# Minibinder design against a DNA methylase N-4/N-6 domain-containing protein

The target is a DNA methylase N-4/N-6 domain-containing protein from Actinomycetes.

Target sequence: MTDCFPQPFARRRPLISVWPTGQLDSHAQLAEGRYIPETAQDLDRMPPAVAAHAIATYTRPGDTVLDPDCGAGTVLTEALRSDRHAIGLTSQPRWWPVARANITAAKYDGATPDGMVLDHSPALAATRLAGMSGHLALILTALRPTASAHQSGRPGHVETESDAPVGRLQQALIECQPLLRSGGHIVVTVRPHRQRGRLLDLAGHAHEAARAAGLMPVDRCVALLAELRGDRLLVPASMAQRRSVARHERATGHPVTLPAHHDVLIFRAPDEAAAAAALRPPHLPQRPFAESQAAHGDVPGEAA

Starting binder: MSEKERLAELARALRSGRVSAEEAIRRLMSILSGEPQDLSKETVKLLLHAFSSKDELIEYIERLARS

The predicted pose of the binder on its target:
């Protein structure tokens, strides 16, 4: 009994390491999922099909999924629409309302699980989420190289190594790992990334960051962004993307490929620590505004 | 005027009734994104329902203005 994966009673086929998550292009996935249009502005978002596949593989209905860097909330929304609870963190005020709106839309479509978005970084949210220690089934997040540019542009902000996307991921994994239950998974998606024509091995760096956080790698998959059609792989690339590839090829003097996949890195936390934490009942934080209001706003009116 | 100053003025306008909650959502999203946003009526309704009340929206904007 050492298998930590979900029981396969509902599955007729083995899990495979290439996910067919590109049958609809990015815009069609958002439209079909009834996402608000502003979701498309989250350029680092996990595609809904990729999120849905990971959630179905590593959780059961009623489980709780955390995205510690949720952006527009595609992970959260896919969790709710598949009968899982969802917790999202974002430190960017731009994304909190978008993620909330997508959660609300899922509720309007009949989703019943609880969905929550906190406008905190993982480091600041540790106290707020302590009541969930040992209870999460899955931490699911995309590495977000673009999001760091917004923070680094703030007045008075000094860039540090922790502002780099991999450093932020490592910190999020350190802070959120204790929330996982025994047998829980961490799944990180990483898209190909080039800087000045050179490939940055962000998947390798994310793997090392997770190991540094004490996580055990257990699998690596590929999530397709291309449509499988017969014997063809159809990549939905814009003219701008094709021009960018050509520009990089000229800059480097080597062939450059169009991206057609995300890397999917799968990890587990050690079982003993998670089991001890799970003996305590789970406890979600109250909403920040309601909690603040309840603490201050109930007493003076009774004196009248 | 700065982002924080625009947020503070938006909160005051919403609290005083000079702008509706729907218009406040439109201005908020433009401020936070750094560019004009052309939100549909459906999107504005969803964003409004993300807040349990007008007071919650006001308090959210005020908190952003202070941070």
């Amino acid at each position: 009994m050492t298998d930590c994966f979900p029981q396969p009673f509902a599955r007729r086929r083995p899990l495979i390491s290439v996910w067919p998550t590109g049958q609809l292009d990015s815009h069609a996935q958002l439209a079909e999922g009834r996402y608000i249009p502003e979701t498309a502005q989250d350029l680092d978002r996990m595609p809904p099909a990729v999120a849905a596949h990971a959630i179905a593989t590593y959780t059961r209905p009623g489980d709780t999924v955390l995205d510690p860097d949720c952006g527009a909330g595609t992970v959260l929304t896919e969790a709710l629409r598949s009968d899982r609870h969802a917790i999202g963190l974002t430190s960017q005020p731009r994304w909190w309302p978008v993620a909330r709106a997508n959660i609300t839309a899922a509720k309007y479509d009949g989703a019943t699980p609880d969905g929550m978005v906190l406008d905190h970084s993982p480091a600041l949210a540790a106290t707020r989420l302590a009541g969930m220690s040992g209870h999460l089934a899955l931490i699911l997040t995309a590495l977000r190289p673009t999001a760091s540019a917004h923070q680094s542009g703030r007045p008075g902000h000094v860039e540090t190594e922790s502002d780099a996307p991999v450093g932020r991921l490592q910190q999020a994994l350190i802070e959120c790992q204790p929330l996982l239950r025994s047998g829980g998974h961490i799944v990180v998606t990483v898209r190909p990334h080039r800087q000045r024509g050179r490939l940055l091995d962000l998947a390798g760096h994310a793997h090392e960051a997770a190991r540094a956080a004490g996580l055990m790698p257990v699998d690596r998959c590929v999530a397709l962004l291309a449509e499988l059609r017969g014997d063809r792989l159809l990549v939905p690339a814009s003219m701008a993307q094709r021009r960018s590839v050509a520009r990089h090829e000229r800059a480097t003097g080597h062939p450059v490929t169009l991206p057609a996949h995300h890397d999917v890195l799968i990890f587990r936390a050690p079982d003993e620590a998670a089991a001890a934490a799970a003996l305590r009942p789970p406890h979600l934080p109250q909403r920040p505004f309601a909690e603040s209001q309840a603490a201050h706003g109930d007493v003076p009116g009774e004196a009248a | 005027m700065s982002e924080k100053e625009r947020l503070a003025e938006l909160a005051r306008a919403l609290r005083s009734g000079r702008v509706s909650a729907e218009e406040a959502i439109r201005r908020l999203m433009s401020i936070l994104s750094g560019e004009p946003q052309d939100l549909s009526k459906e999107t504005v309704k969803l964003l409004l329902h993300a807040f349990s009340s007008k007071d919650e929206l006001i308090e959210y904007i005020e908190r952003l203005a202070r941070s």

All structures and binding changes are computed rather than measured, reflecting how a prediction model rates each variant's interface.

## E56V

Binder E56, on helix 4, forms a salt bridge with target R287 and rests against F289. With valine there, the design is predicted to bind worse. V56 makes no lasting contact and the binder shifts, probably because a short, uncharged side chain cannot pair with the arginine. The starting design remains the parent.

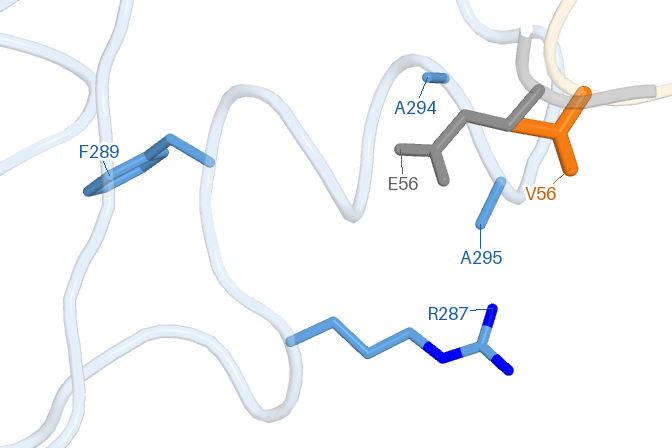
E56V, with the old side chain in gray, the new one in orange and target residues, including R287 and F289, in blue. These views use one predicted model apiece and draw its polar contacts as dashes; some don't hold up in repeat predictions, and the text doesn't count them.

## A50G

A50, on binder helix 3, touches target R100 and hydrogen-bonds to it through the backbone. Glycine is expected to enhance affinity, and this variant becomes the parent. The backbone bond survives, and binder E56 gains a salt bridge to R100. Removing the methyl group may let the binder settle more comfortably around that arginine.

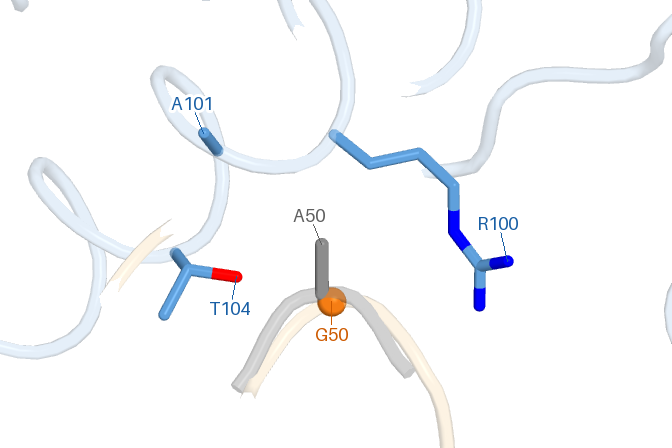
A50G beside target R100, A101 and T104.

## L46A and H49L

On helix 3, L46 lies against target T104, A105 and Y108, while binder H49 hydrogen-bonds to Y108. The double mutant is expected to be a weaker binder. A46 only grazes target I36 and A101, and L49 meets Y108 without a hydrogen bond. Lost nonpolar bulk, the lost bond or both could be responsible.

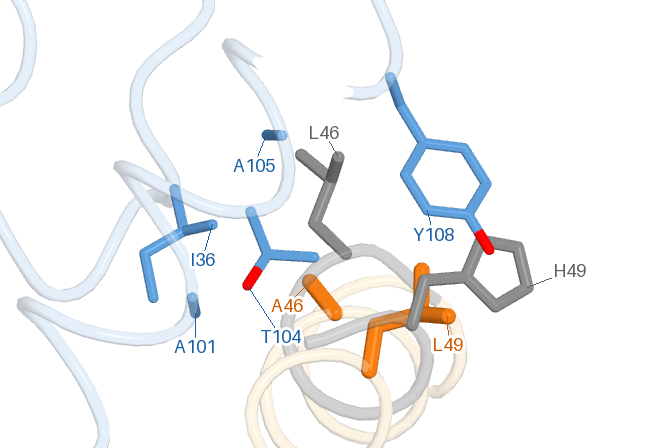
L46A and H49L with target I36, A101, T104, A105 and Y108.

## E3Y, L47I and L64I

E3 on helix 1 has no stable partner, L47 on helix 3 contacts target P97 and A101, and L64 on helix 4 contacts target P93. Predicted binding is essentially unchanged, so the parent stays. Y3 brushes P93, I64 keeps that contact, and I47 only skims the leucine's partners. Small effects may cancel.

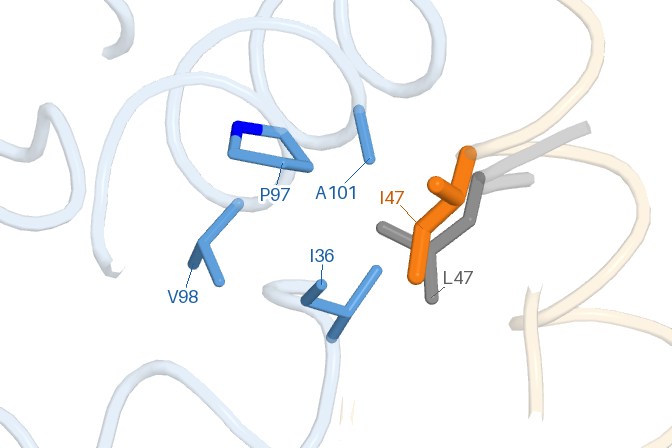
L47I among target I36, P97, V98 and A101.

## L46A, G50A and L64Q

The parent's L46 covers target T104, A105 and Y108, its G50 backbone bonds to target R100, and its L64 touches target P93. Together these mutations are expected to reduce affinity. A46 gives up the leucine's packing, A50 presses on target R100 and A101, and Q64 still reaches P93. Earlier variants cast suspicion on both alanines, though neither is isolated here.

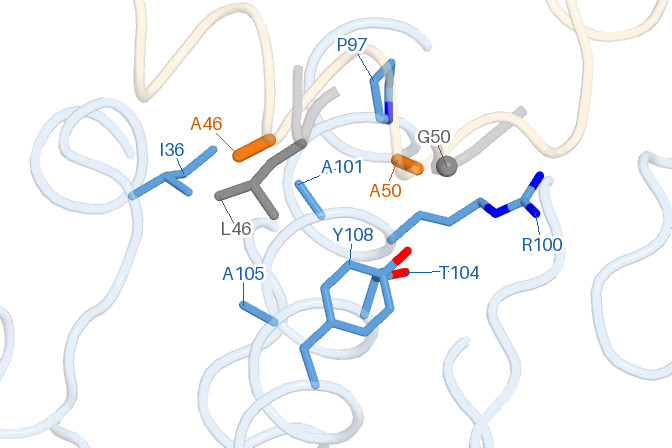
G50A and L46A near target R100, A101, T104, A105 and Y108.

## L64N

This mutation puts a polar amide where binder L64 leans on target P93. The variant is predicted to bind about as well as the parent and is not kept. N64 maintains the contact, suggesting that this position does not need a hydrophobic side chain.

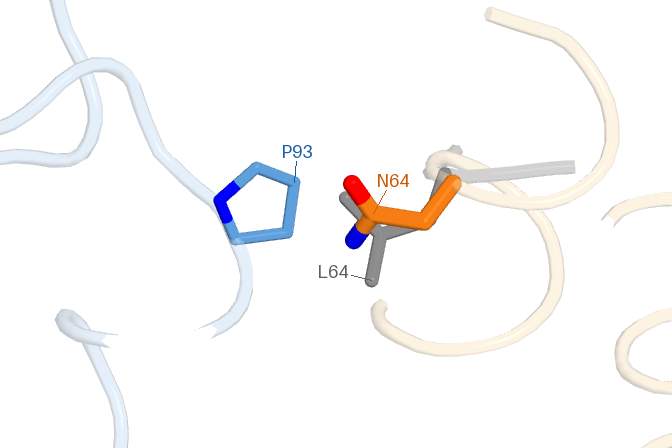
L64N next to target P93.

## L47Y

Binder L47, which sits against target P97 and A101, becomes a larger aromatic residue. The result is expected to be a weaker binder. Y47 keeps both contacts, adds target I36 and V98, and hydrogen-bonds to target E38, so its own contacts do not explain the decline. The binder shifts and its T43 leaves I36, so perhaps this parent accommodates the ring poorly.

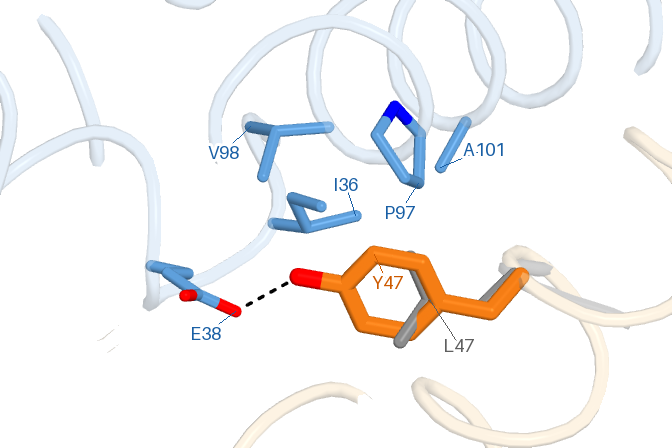
L47Y with target I36, E38, P97, V98 and A101, the old binder overlaid on the new pose.

## S33M, L47Y and Y60W

S33 on helix 2 touches target R94, and binder L47 touches P97 and A101. Y60 on helix 4 lies against target W96 and hydrogen-bonds to the P93 backbone. This combination is predicted to bind better and becomes the parent.

M33 spans target E38, R94 and W95. Y47 again sits among target I36, P97, V98 and A101 and bonds to E38. W60 covers target P93, W96, P97 and F289 and hydrogen-bonds to D119. Since L47Y alone is unfavorable, the gain seems to need one or both of the other mutations, whose larger side chains may bury more of the target helix.

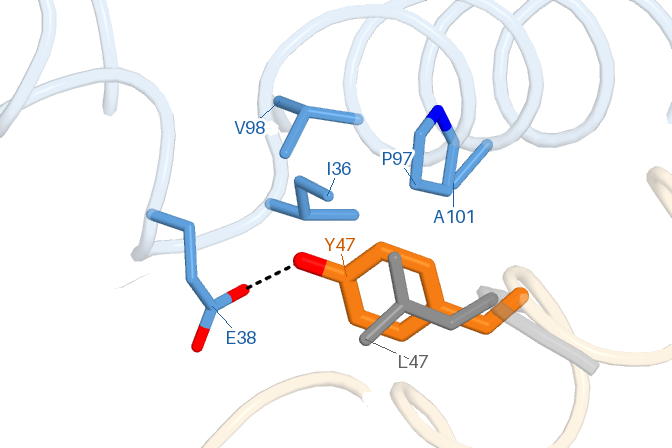
L47Y in the triple mutant, with target I36, E38, P97, V98 and A101.

## L64D

Binder L64 still rests on target P93. Aspartate in its place is expected to reduce affinity. D64 retains the contact, but the binder moves and its W60 loses the bond to target D119. Because the similarly sized asparagine is tolerated in the earlier parent, the negative charge is the likely problem.

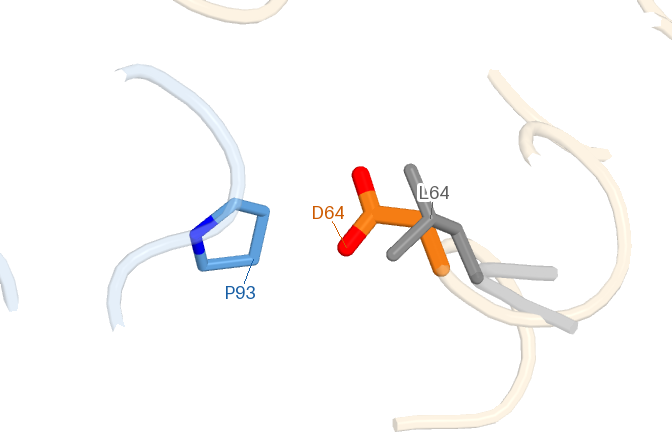
L64D beside target P93.

## T43M

T43, on binder helix 3, lightly contacts target I36, P37 and E38. The methionine variant is predicted to bind far worse. It has no reliable placement on the target, so new contacts cannot be read. A long side chain may simply not fit this close to the target surface.

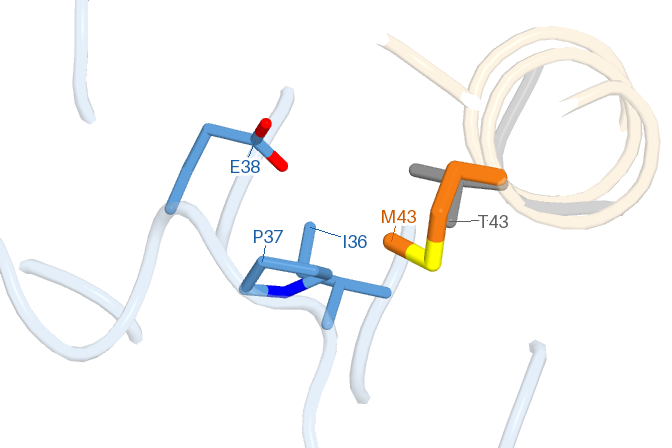
T43M overlaid on the parent's pose, with target I36, P37 and E38.

## M33I, E35D and R63L

Binder M33 contacts target E38, R94 and W95, and E35, in a binder loop, grazes target Q41. R63 on helix 4 forms a salt bridge with target D119 and bonds to the A290 backbone. A much weaker binder is expected from these mutations, and its position on the target is uncertain. Losing the salt bridge or the methionine's reach could matter, but the effects cannot be separated.

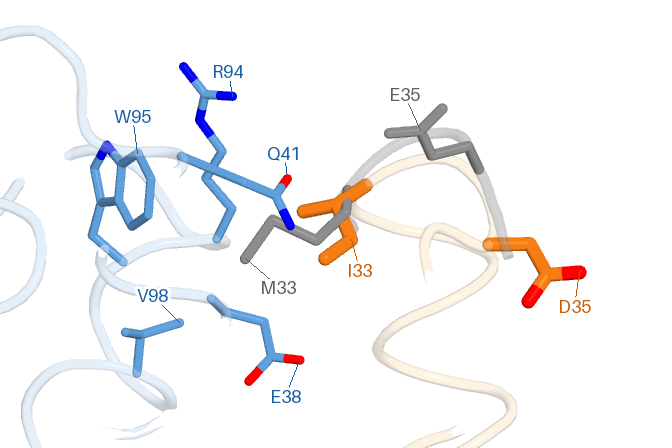
M33I and E35D overlaid on the parent's pose, near target E38, Q41, R94 and W95.

## M29W

On helix 2, M29 packs against target P97. Tryptophan is expected to reduce affinity sharply. No dependable bound arrangement emerges, possibly because the rigid indole is too large for a space that flexible methionine fits.

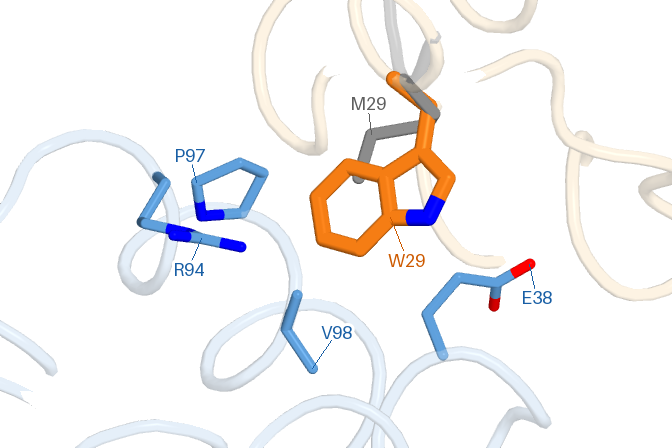
M29W with target E38, R94, P97 and V98.

## L32I

L32, also on helix 2, contacts target P93 and R94. The isoleucine variant is predicted to bind worse. I32 keeps only R94, and binder G50 loses its backbone bond to target R100. Branching closer to the backbone probably leaves the side chain short of P93.

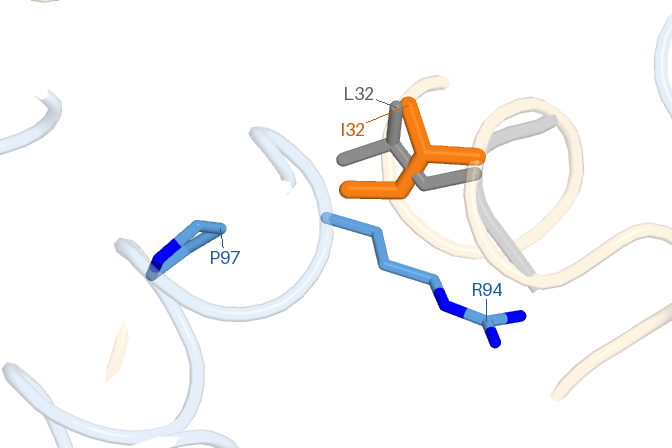
L32I near target R94 and P97, the old binder overlaid on the new pose.

## E42V and Y47F

E42 on helix 3 has no consistent target contact, whereas binder Y47 nestles among target I36, P97, V98 and A101 and hydrogen-bonds to E38. This pair is expected to make a far weaker binder. V42 is also unengaged, and F47 keeps the nonpolar contacts but loses E38, as does binder M33. The missing hydroxyl is a plausible cause, although valine, a poor helix former, may contribute.

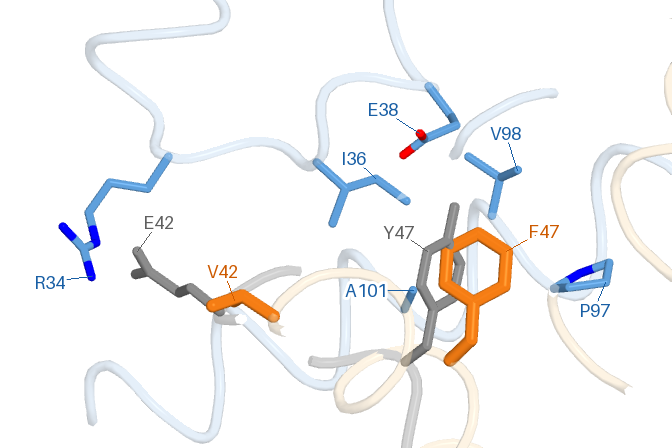
Y47F and E42V with target R34, I36, E38, P97, V98 and A101.

## T43I and R66K

Binder T43 skims target I36, P37 and E38, while R66, near the binder's C-terminus, has no regular partner. The variant is predicted to bind worse. I43 packs more fully on I36 and P37, and K66 stays free. Added contact does not explain the loss, but in light of T43M, bulk at position 43 looks unwelcome.

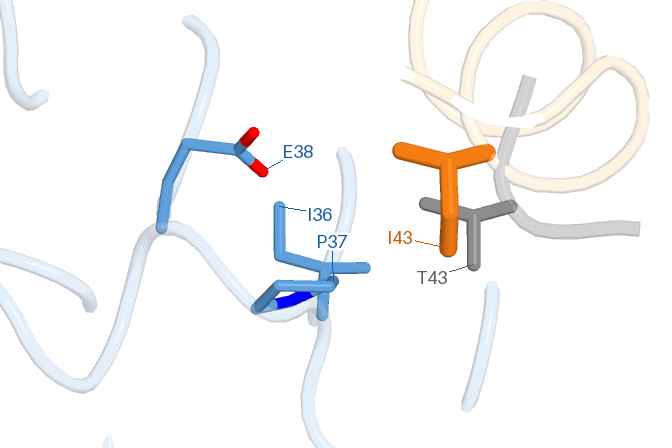
T43I beside target I36, P37 and E38.

## T43S and L64N

Serine replaces binder T43 at the edge of target I36, P37 and E38, and asparagine replaces binder L64 on target P93. The two are expected to enhance affinity and are carried forward.

Both keep their predecessors' contacts. Binder L32 and F51 now also reach target P97, although the hydrogen bonds from binder G50 and W60 disappear. A smaller residue at 43 may allow closer seating on the target helix. L64N alone is neutral in an earlier parent, but T43S is not tested alone, so the credit remains shared.

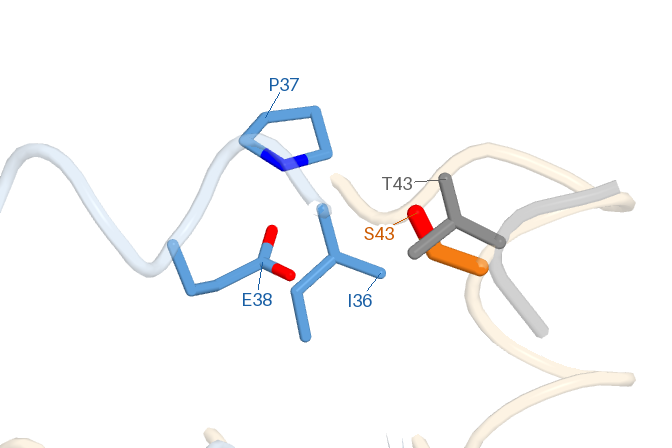
T43S beside target I36, P37 and E38.

## L32Y, W60M and N64D

Binder L32 touches target P93, R94 and P97, binder W60 covers P93, W96 and P97, and binder N64 meets P93. The triple mutant is predicted to bind much worse. Y32 gains a backbone hydrogen bond with R94 but loses P97, M60 keeps only W96, and D64 stays on P93. Reduced coverage of the prolines and the acid at 64 may both contribute.

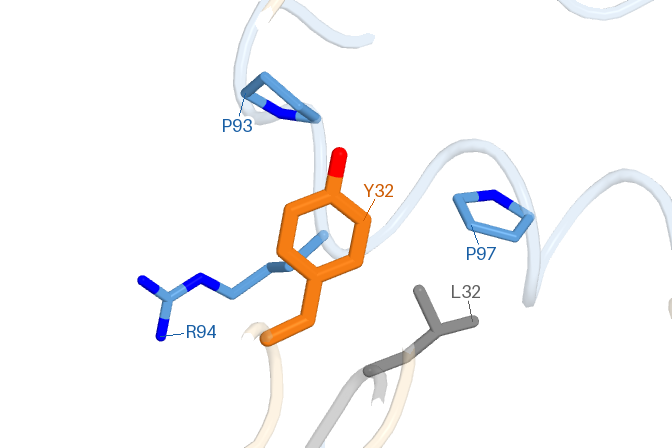
L32Y with target P93, R94 and P97.

## The final design

The best design is the T43S and L64N variant, which also inherits A50G, S33M, L47Y and Y60W. It is predicted to bind far better than the starting binder, with a confidently modelled interface.

Final binder: MSEKERLAELARALRSGRVSAEEAIRRLMSILMGEPQDLSKESVKLYLHGFSSKDELIEWIERNARS

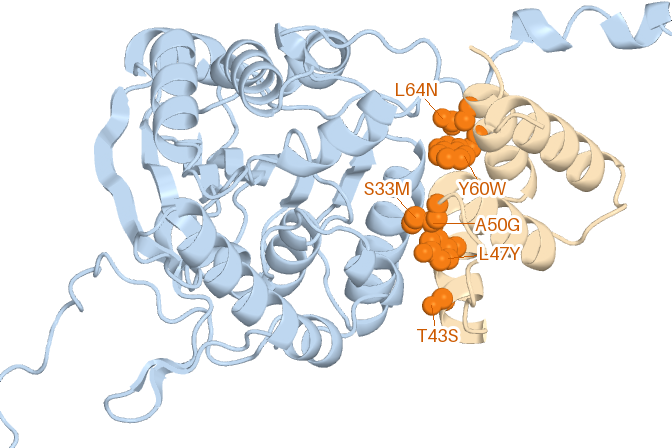
The final complex, with the target in pale blue, the binder in pale orange and side chains that differ from the start as orange spheres.

## What this target wants from a binder

The predictions favor broad nonpolar coverage of the target's helical surface from P93 to Y108. Binder M29, L32, F51 and W60 surround target P97, M33 lies on target R94 and W95, and L46 covers target T104, A105 and Y108. Tyrosine at binder position 47 combines packing with a hydrogen bond to target E38, but is favored only when introduced alongside M33 and W60.

Polar contacts border this patch: binder E56 pairs with target R287, R63 with target D119, H49 with target Y108 and Q37 with target Q41. Small residues are favored at two places on binder helix 3, glycine at 50 and, together with N64, serine at 43. Position 64 accepts leucine or neutral asparagine.

The predictions argue against larger side chains at binder position 43, tryptophan at 29, isoleucine at 32, valine at 56 and aspartate at 64. Combinations that trim L46 or W60, replace R63 or remove the Y47 hydroxyl are also expected to reduce affinity, although the individual mutations are not isolated.